Target, the cation tolerance protein CutA: MTMLFILTMVPKGKSDELSRKIVEEKLAGCSLIVNLQDSKFFWEGKLTHEKEDLIIFKTLEKNSEKIFKRIKELHPYETPFIGQIKLDKTNTEYENWLREVIG

Starting minibinder, 74 residues: SPLFTIDFAGKSASSFSPEVVIAIFAAIANTIGDYEEVKKEINKWIEENFKDPKEIAELKEMVENMQKLFAGSR

Structure prediction before any mutation:
């Protein structure tokens, strides 16, 4: 079963509830949260949104449809961005751990 | 045979800040664990998805330092 990252962005301070619920429901094995800072880089003409957190969920391909639906339901934005990254090669031990956690 | 495939749900990679892009790459590299092989494919992906040579060079430089972003994460 192929490992996926599922990623979305939420307003700063809104990541904890969404990430906890997804992981508690075993739709993902864990989450990574990146606090996006406006002091990092100003991209002229391309900076369009305020302060956000990036959430990266680690999950399995079998959960793709379910996790997308659940993120939409829980998301603080009405029309959220939700992206997918397929990891075509990972070590077997990590995949086995993730499979055990998610069930 | 790629190590990863990214789908931004119809958005261009250049519509995201460099901070977002590098965080994604750091997470990929940290999870796969072969930083040299992963960096090679990341750099190829950057060349394929960005057009401005200055932006490409800046992203590649940031990739060289991405290992520290998720040090110790699972």
């Amino acid at each position: 079963m192929t490992m996926l990252f599922i990623l979305t962005m939420v307003p700063k301070g809104k990541s904890d509830e969404l990430s906890r619920k997804i992981v508690e429901e075993k739709l993902a094995g864990c989450s990574l949260i990146v606090n996006l800072q406006d002091s990092k880089f100003f991209w002229e003409g391309k900076l369009t949104h305020e302060k956000e957190d990036l959430i990266i969920f680690k999950t399995l391909e079998k959960n793709s449809e379910k996790i997308f639906k659940r993120i939409k339901e829980l998301h603080p934005y009405e029309t959220p961005f939700i992206g997918q990254i397929k990891l075509d090669k990972t070590n077997t031990e990590y995949e086995n751990w993730l499979r055990e956690v998610i069930g | 045979s790629p190590l990863f495939t990214i789908d931004f749900a119809g958005k261009s990679a250049s519509s995201f800040s460099p901070e977002v892009v590098i965080a994604i790459f750091a997470a990929i590299a940290n999870t796969i664990g072969d930083y040299e092989e992963v960096k090679k494919e990341i750099n190829k992906w950057i060349e394929e998805n960005f057009k401005d040579p200055k932006e490409i060079a800046e992203l590649k430089e940031m990739v060289e330092n991405m290992q520290k972003l998720f040090a110790g994460s699972r």

The site lies mainly on the target's β-strands. The binder's strand pairs with the target edge, joining binder L3, T5 and D7 to target D88, K86 and Q84 through backbone hydrogen bonds, while binder I6 rests on target I85. The following loop covers target F81, and the binder's first helix lies across a hydrophobic surface that includes target F5, L7, V34, I85 and L87.

All structures and effects on binding described here are computational predictions, not measurements. Each variant is compared with its parent, the best design up to that point.

## Variant 1: F4I/R74K

The binder is changed by F4I/R74K, and the predicted result is impaired binding. Binder F4 grazes target residues 85–88, while R74 hydrogen-bonds through its backbone to target K58 and leans on W97. Neither replacement keeps a steady contact. Binder L3 and T5 also lose their backbone bonds to the target, suggesting a frayed strand, though the two swaps cannot be judged separately.

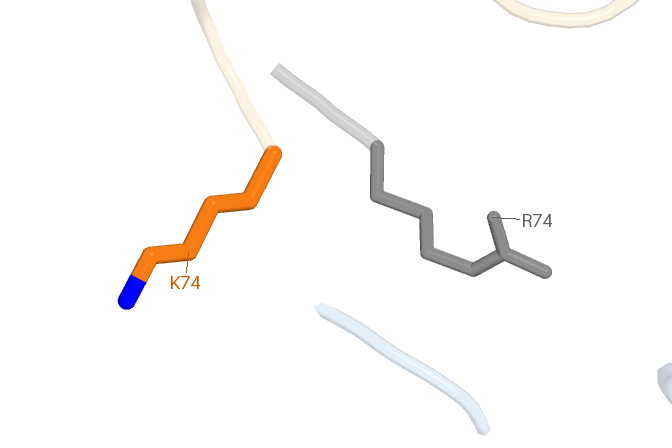
R74K, with the old binder laid onto the new pose and no target residue near enough to draw; close-ups show old side chains in gray, new ones in orange and target residues in blue. Here and below, any dashes link polar atoms that lie close in one sampled model; some don't hold up in repeat predictions, and the text doesn't count them.

## Variant 2: D7N

Following D7N, the modelled complex shows weaker binding. Asparagine keeps the backbone bond to target Q84, and binder F4 gains contact with target L87, so the contacts do not explain the decline. Since the two side chains are nearly the same shape, the aspartate's charge may matter.

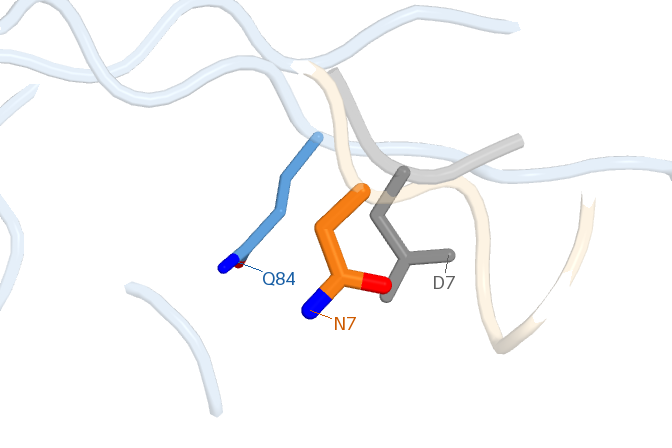
D7N beside target Q84.

## Variant 3: D7Q

Introduced into the binder, D7Q compromises the predicted affinity. The backbone bond to target Q84 again survives. Binder A27 gains target I56, but L3, I28 and T31 lose their packing against target K89, I85 and L87, respectively. A longer, neutral side chain may subtly alter how the strand and helix sit.

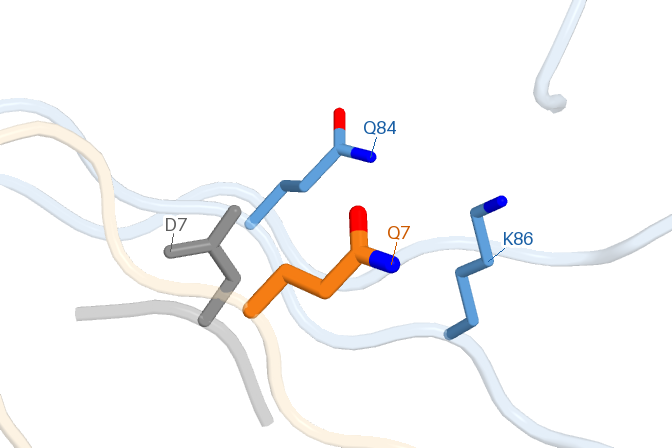
D7Q with target Q84 and K86.

## Variant 4: A9G

If A9G were made, binding would probably improve. This loop position only brushes target I82 with either residue. Elsewhere, binder I32 now packs against target K89 and binder D34 forms a salt bridge with it, while binder E19 loses its hydrogen bond to the target Q37 backbone. Glycine's wider range of backbone angles may let the binder settle more favorably. This variant becomes the parent.

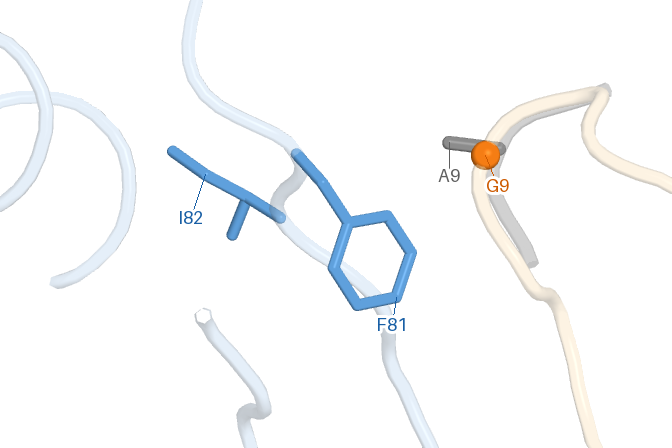
A9G near target F81 and I82.

## Variant 5: R74H

The swap R74H has essentially no net effect on computed binding. The terminal arginine's backbone bond to target K58 disappears, and histidine finds no lasting partner. That bond appears dispensable, as is plausible at a mobile chain end. The parent is retained.

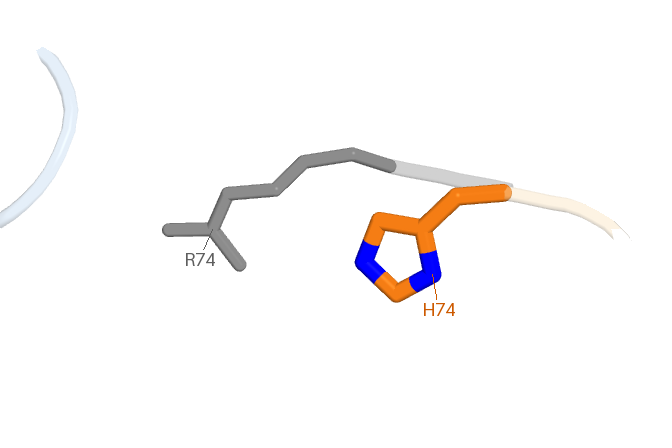
R74H, with the old binder laid onto the new pose and no target residue in drawing range.

## Variant 6: S17G

Following S17G, the complex shows about the same predicted binding. Neither serine nor glycine at this loop position touches the target consistently. The neighboring binder F16 loses contact with target M9 at no evident cost, and the swap is not carried forward.

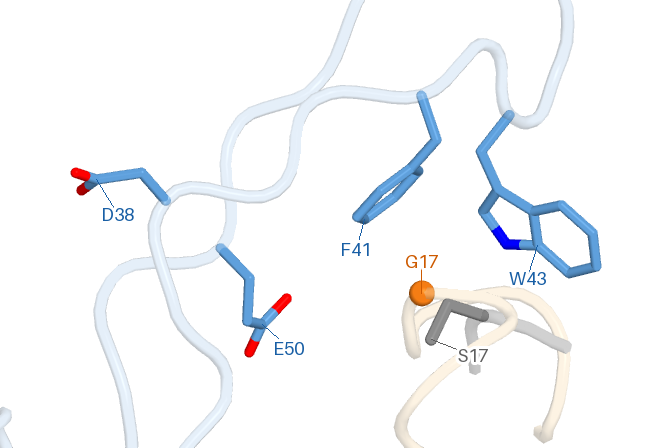
S17G with target D38, F41, W43 and E50.

## Variant 7: I6S/A23V

Introduced together, I6S/A23V give a modelled affinity that is severely compromised. Binder I6 packs on target I85, whereas serine merely skims Q84 and I85. In the helix, valine keeps alanine's contact with target V34 and adds L54, while binder F4 and F8 now lean on target I85. Removing the strand's hydrophobic side chain is a plausible cause, although A23V may also contribute.

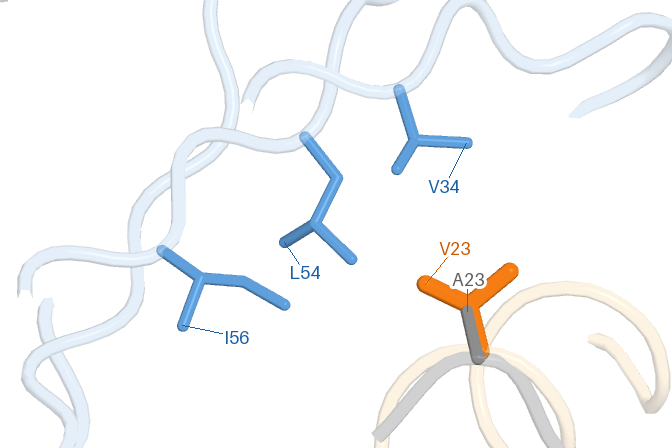
A23V among target V34, L54 and I56.

## Variant 8: I6Q

With I6Q, binding would probably be much weaker. The polar glutamine gives up target I85 and only grazes Q84. Binder I28 also loses I85, and L3 and I32 both leave target K89. New hydrogen bonds from binder E19 and N30 do not compensate. This single swap suggests that I6 supports the packing of both strand and helix.

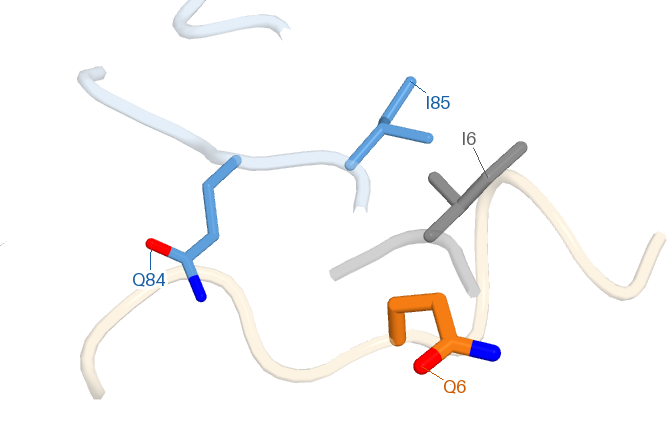
I6Q beside target Q84 and I85.

## Variant 9: P2S/I32N

The binder is changed by P2S/I32N, and a loss of binding is predicted. Serine drops proline's faint contact with target D88. Asparagine abandons isoleucine's packing on target K89 and barely reaches T90 and N91. Binder L3 releases target D88 and K89, and K11 leaves target F81, although V20 gains target L54. Either a more flexible terminus or a more polar helix end could loosen the hold around K89.

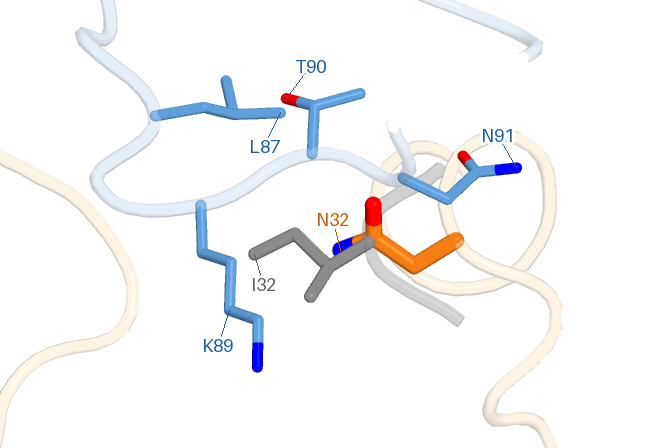
I32N with target L87, K89, T90 and N91.

## Variant 10: F4D/E37S

Following F4D/E37S, the complex shows sharply impaired binding in the model. Aspartate loses phenylalanine's light contacts along the target edge, and serine removes the salt bridge between binder E37 and target K89. As with F4I/R74K, binder L3 and T5 lose their backbone pairing. The recurrence suggests that F4 steadies the strand, but neither variant tests it alone.

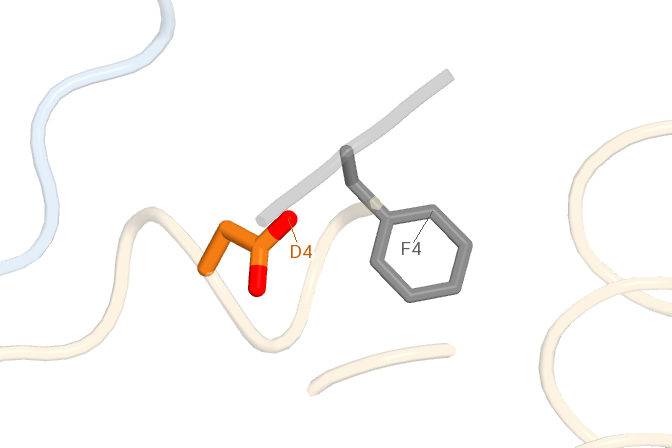
F4D, with the old binder laid onto the new pose and no target residue close enough to show.

## Variant 11: I6L

Introduced into the binder, I6L greatly reduces the expected affinity. Leucine still packs on target I85, yet binder L3 and D7 lose their backbone bonds to target D88 and Q84. Hydrophobicity alone therefore seems insufficient. Isoleucine branches at its β-carbon, which favors an extended strand, and serine, glutamine and leucine all lack that feature.

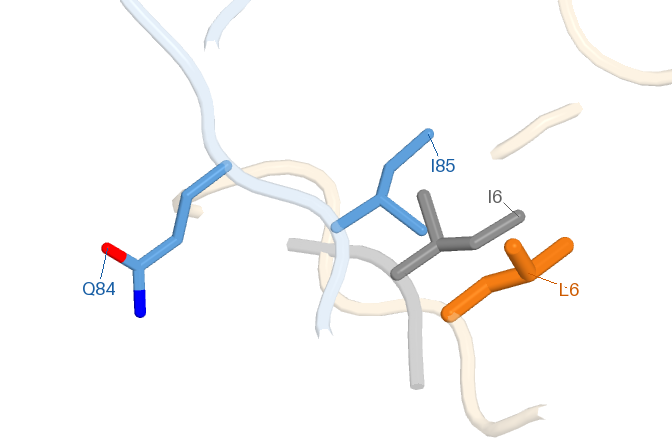
I6L next to target Q84 and I85.

## Variant 12: E55D

If E55D were made, binding would probably be stronger. Glutamate in the binder's third helix has no steady target contact, whereas aspartate packs against target W43, despite lying near the like-charged target E44. Binder F16 trades target M9 for a backbone hydrogen bond to W43, and binder S17 packs on target F41 and hydrogen-bonds to target E50. The shorter side chain may let this part of the target close against the binder. E55D joins A9G in the parent.

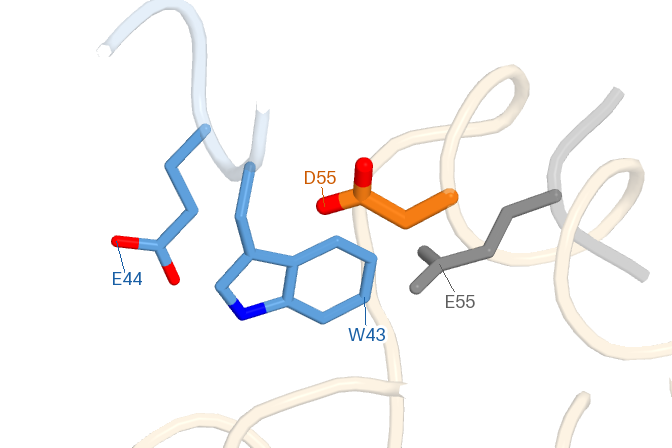
E55D with target W43 and E44.

## Variant 13: F8L/E19Y

The binder is changed by F8L/E19Y, and what follows is a predicted enhancement. Leucine retains phenylalanine's packing on target F81 but no longer reaches target L7. Tyrosine keeps glutamate's contact with target F41 while giving up a hydrogen bond to target S39, and binder T31 loses a backbone bond to target N91. The contacts alone do not account for the gain. An aromatic ring may suit F41 better than a charged group, but neither swap is isolated. Both are carried forward.

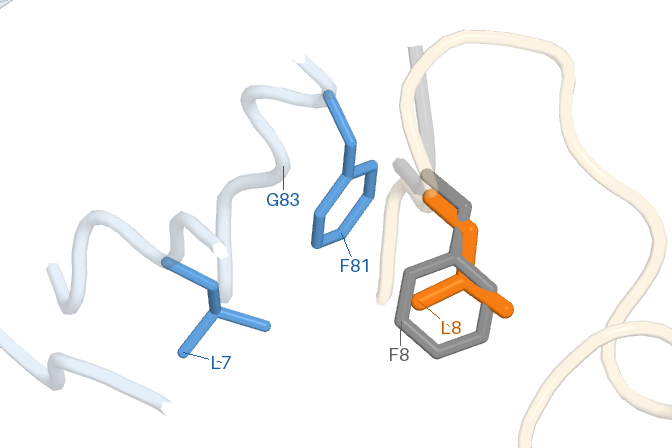
F8L with target L7, F81 and G83.

## Variant 14: D7G/I28A

Following D7G/I28A, predicted binding is drastically impaired. In the parent, binder D7 both pairs with and packs against target Q84, and I28 fills the space among target F5, I85 and L87. The variant cannot be placed reliably on the target, so its contacts are unknown. Glycine could destabilize the strand and alanine could leave a cavity; either might suffice.

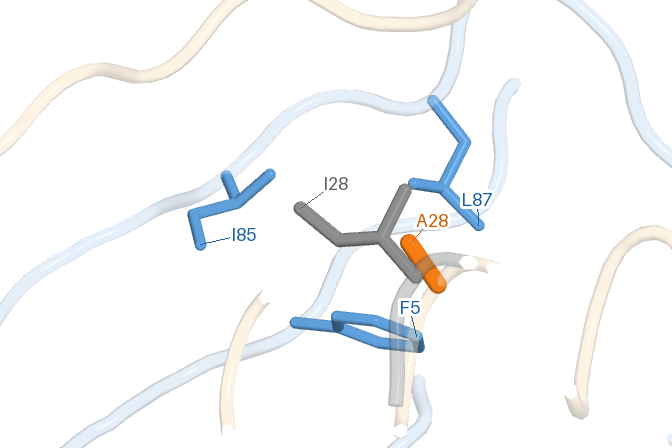
I28A with target F5, I85 and L87.

## Variant 15: L8Q

Introduced into the binder, L8Q gives a far poorer computed affinity. Leucine packs on target F81, but with glutamine no dependable binding arrangement emerges. Because both phenylalanine and leucine serve here, the position appears to need a nonpolar side chain against that ring.

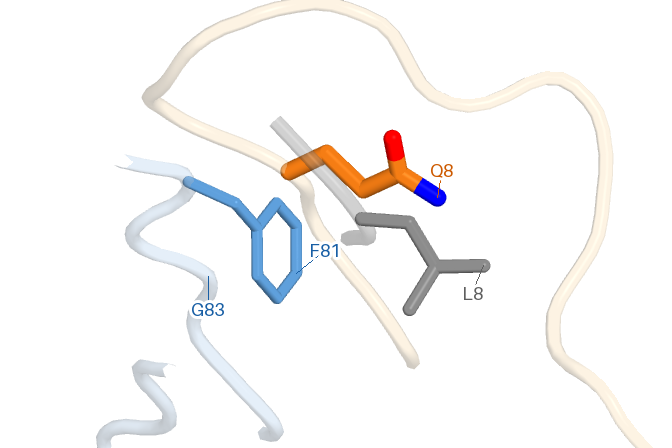
L8Q beside target F81 and G83.

## Variant 16: R74H

If R74H were made in the current parent, binding would probably be little changed. Arginine now has no steady target contact, and histidine just brushes target Y94. As before, the last residue seems to contribute little, and the swap is not kept.

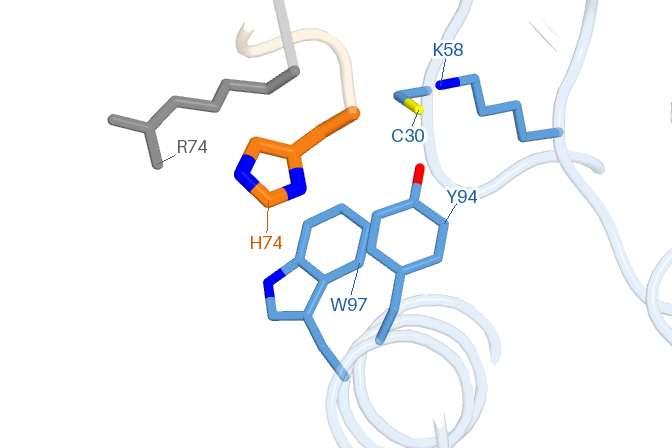
R74H near target C30, K58, Y94 and W97, with the old binder laid onto the new pose.

## Variant 17: D7L

The swap D7L brings a large predicted impairment. The binder shifts on the target, and leucine retains neither the backbone bond nor the packing with target Q84. Binder L3, K11 and T31 lose target K89, F81 and L87, respectively, and new contacts with target V34, K58 and W97 do not make up for it. Together with the other swaps here, this suggests a preference for a short, acidic side chain.

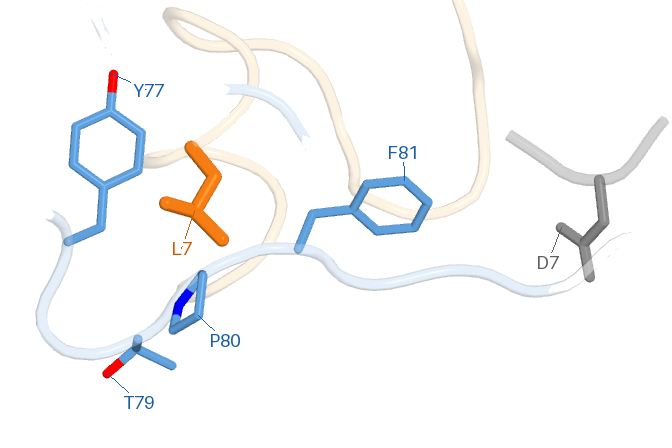
D7L with target Y77, T79, P80 and F81, the old binder laid onto the new pose.

## Variant 18: S12P

Following S12P, the modelled complex binds about as well as the parent. Neither residue makes a stable target contact, and the loop apparently accommodates proline's restricted backbone without benefit. The parent is retained.

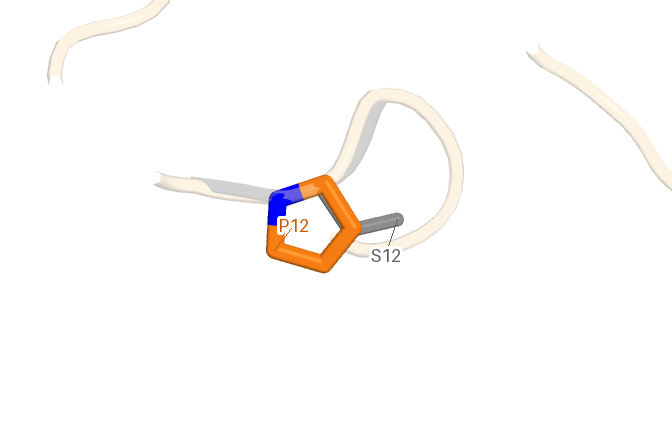
S12P, with no target residue near enough to draw.

## Final design

The best design carries F8L/A9G/E19Y/E55D. It is predicted to bind far better than the starting binder, with a confidently modelled interface.

Final sequence: SPLFTIDLGGKSASSFSPYVVIAIFAAIANTIGDYEEVKKEINKWIEENFKDPKDIAELKEMVENMQKLFAGSR

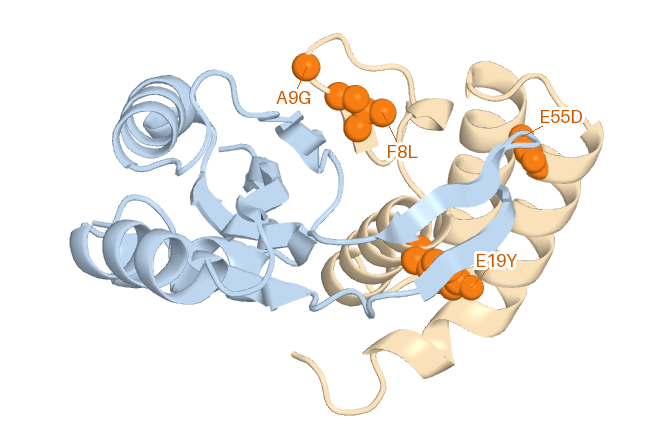
The final complex, with the target in pale blue, the binder in pale orange and side chains that differ from the start as orange spheres.

## What the target favors

The predictions favor an intact binder strand paired with target Q84, K86 and D88. Binder position 6 prefers β-branched isoleucine against target I85, and position 7 prefers aspartate, even over similar amides. F4 is probably worth keeping. The next loop needs a hydrophobic residue at position 8 against target F81 and benefits from glycine at position 9.

In the final model, binder V20, A23, I24, A27, I28 and T31 cover the target's hydrophobic face, although none was tested alone. Binder I32 and E37 meet target K89 with nonpolar packing and a complementary charge. Target F41 and W43 form a further, aromatic patch, with binder P18 against both, Y19 against F41, and F50, L59 and the short D55 against W43.

The changes to avoid are polar residues at binder positions 6 and 8, leucine at 6 or 7, and swaps that loosen the strand pairing. Positions 12, 17 and 74 tolerate the swaps tried without predicted gain, although S17 was tested before it acquired its contacts with target F41 and E50.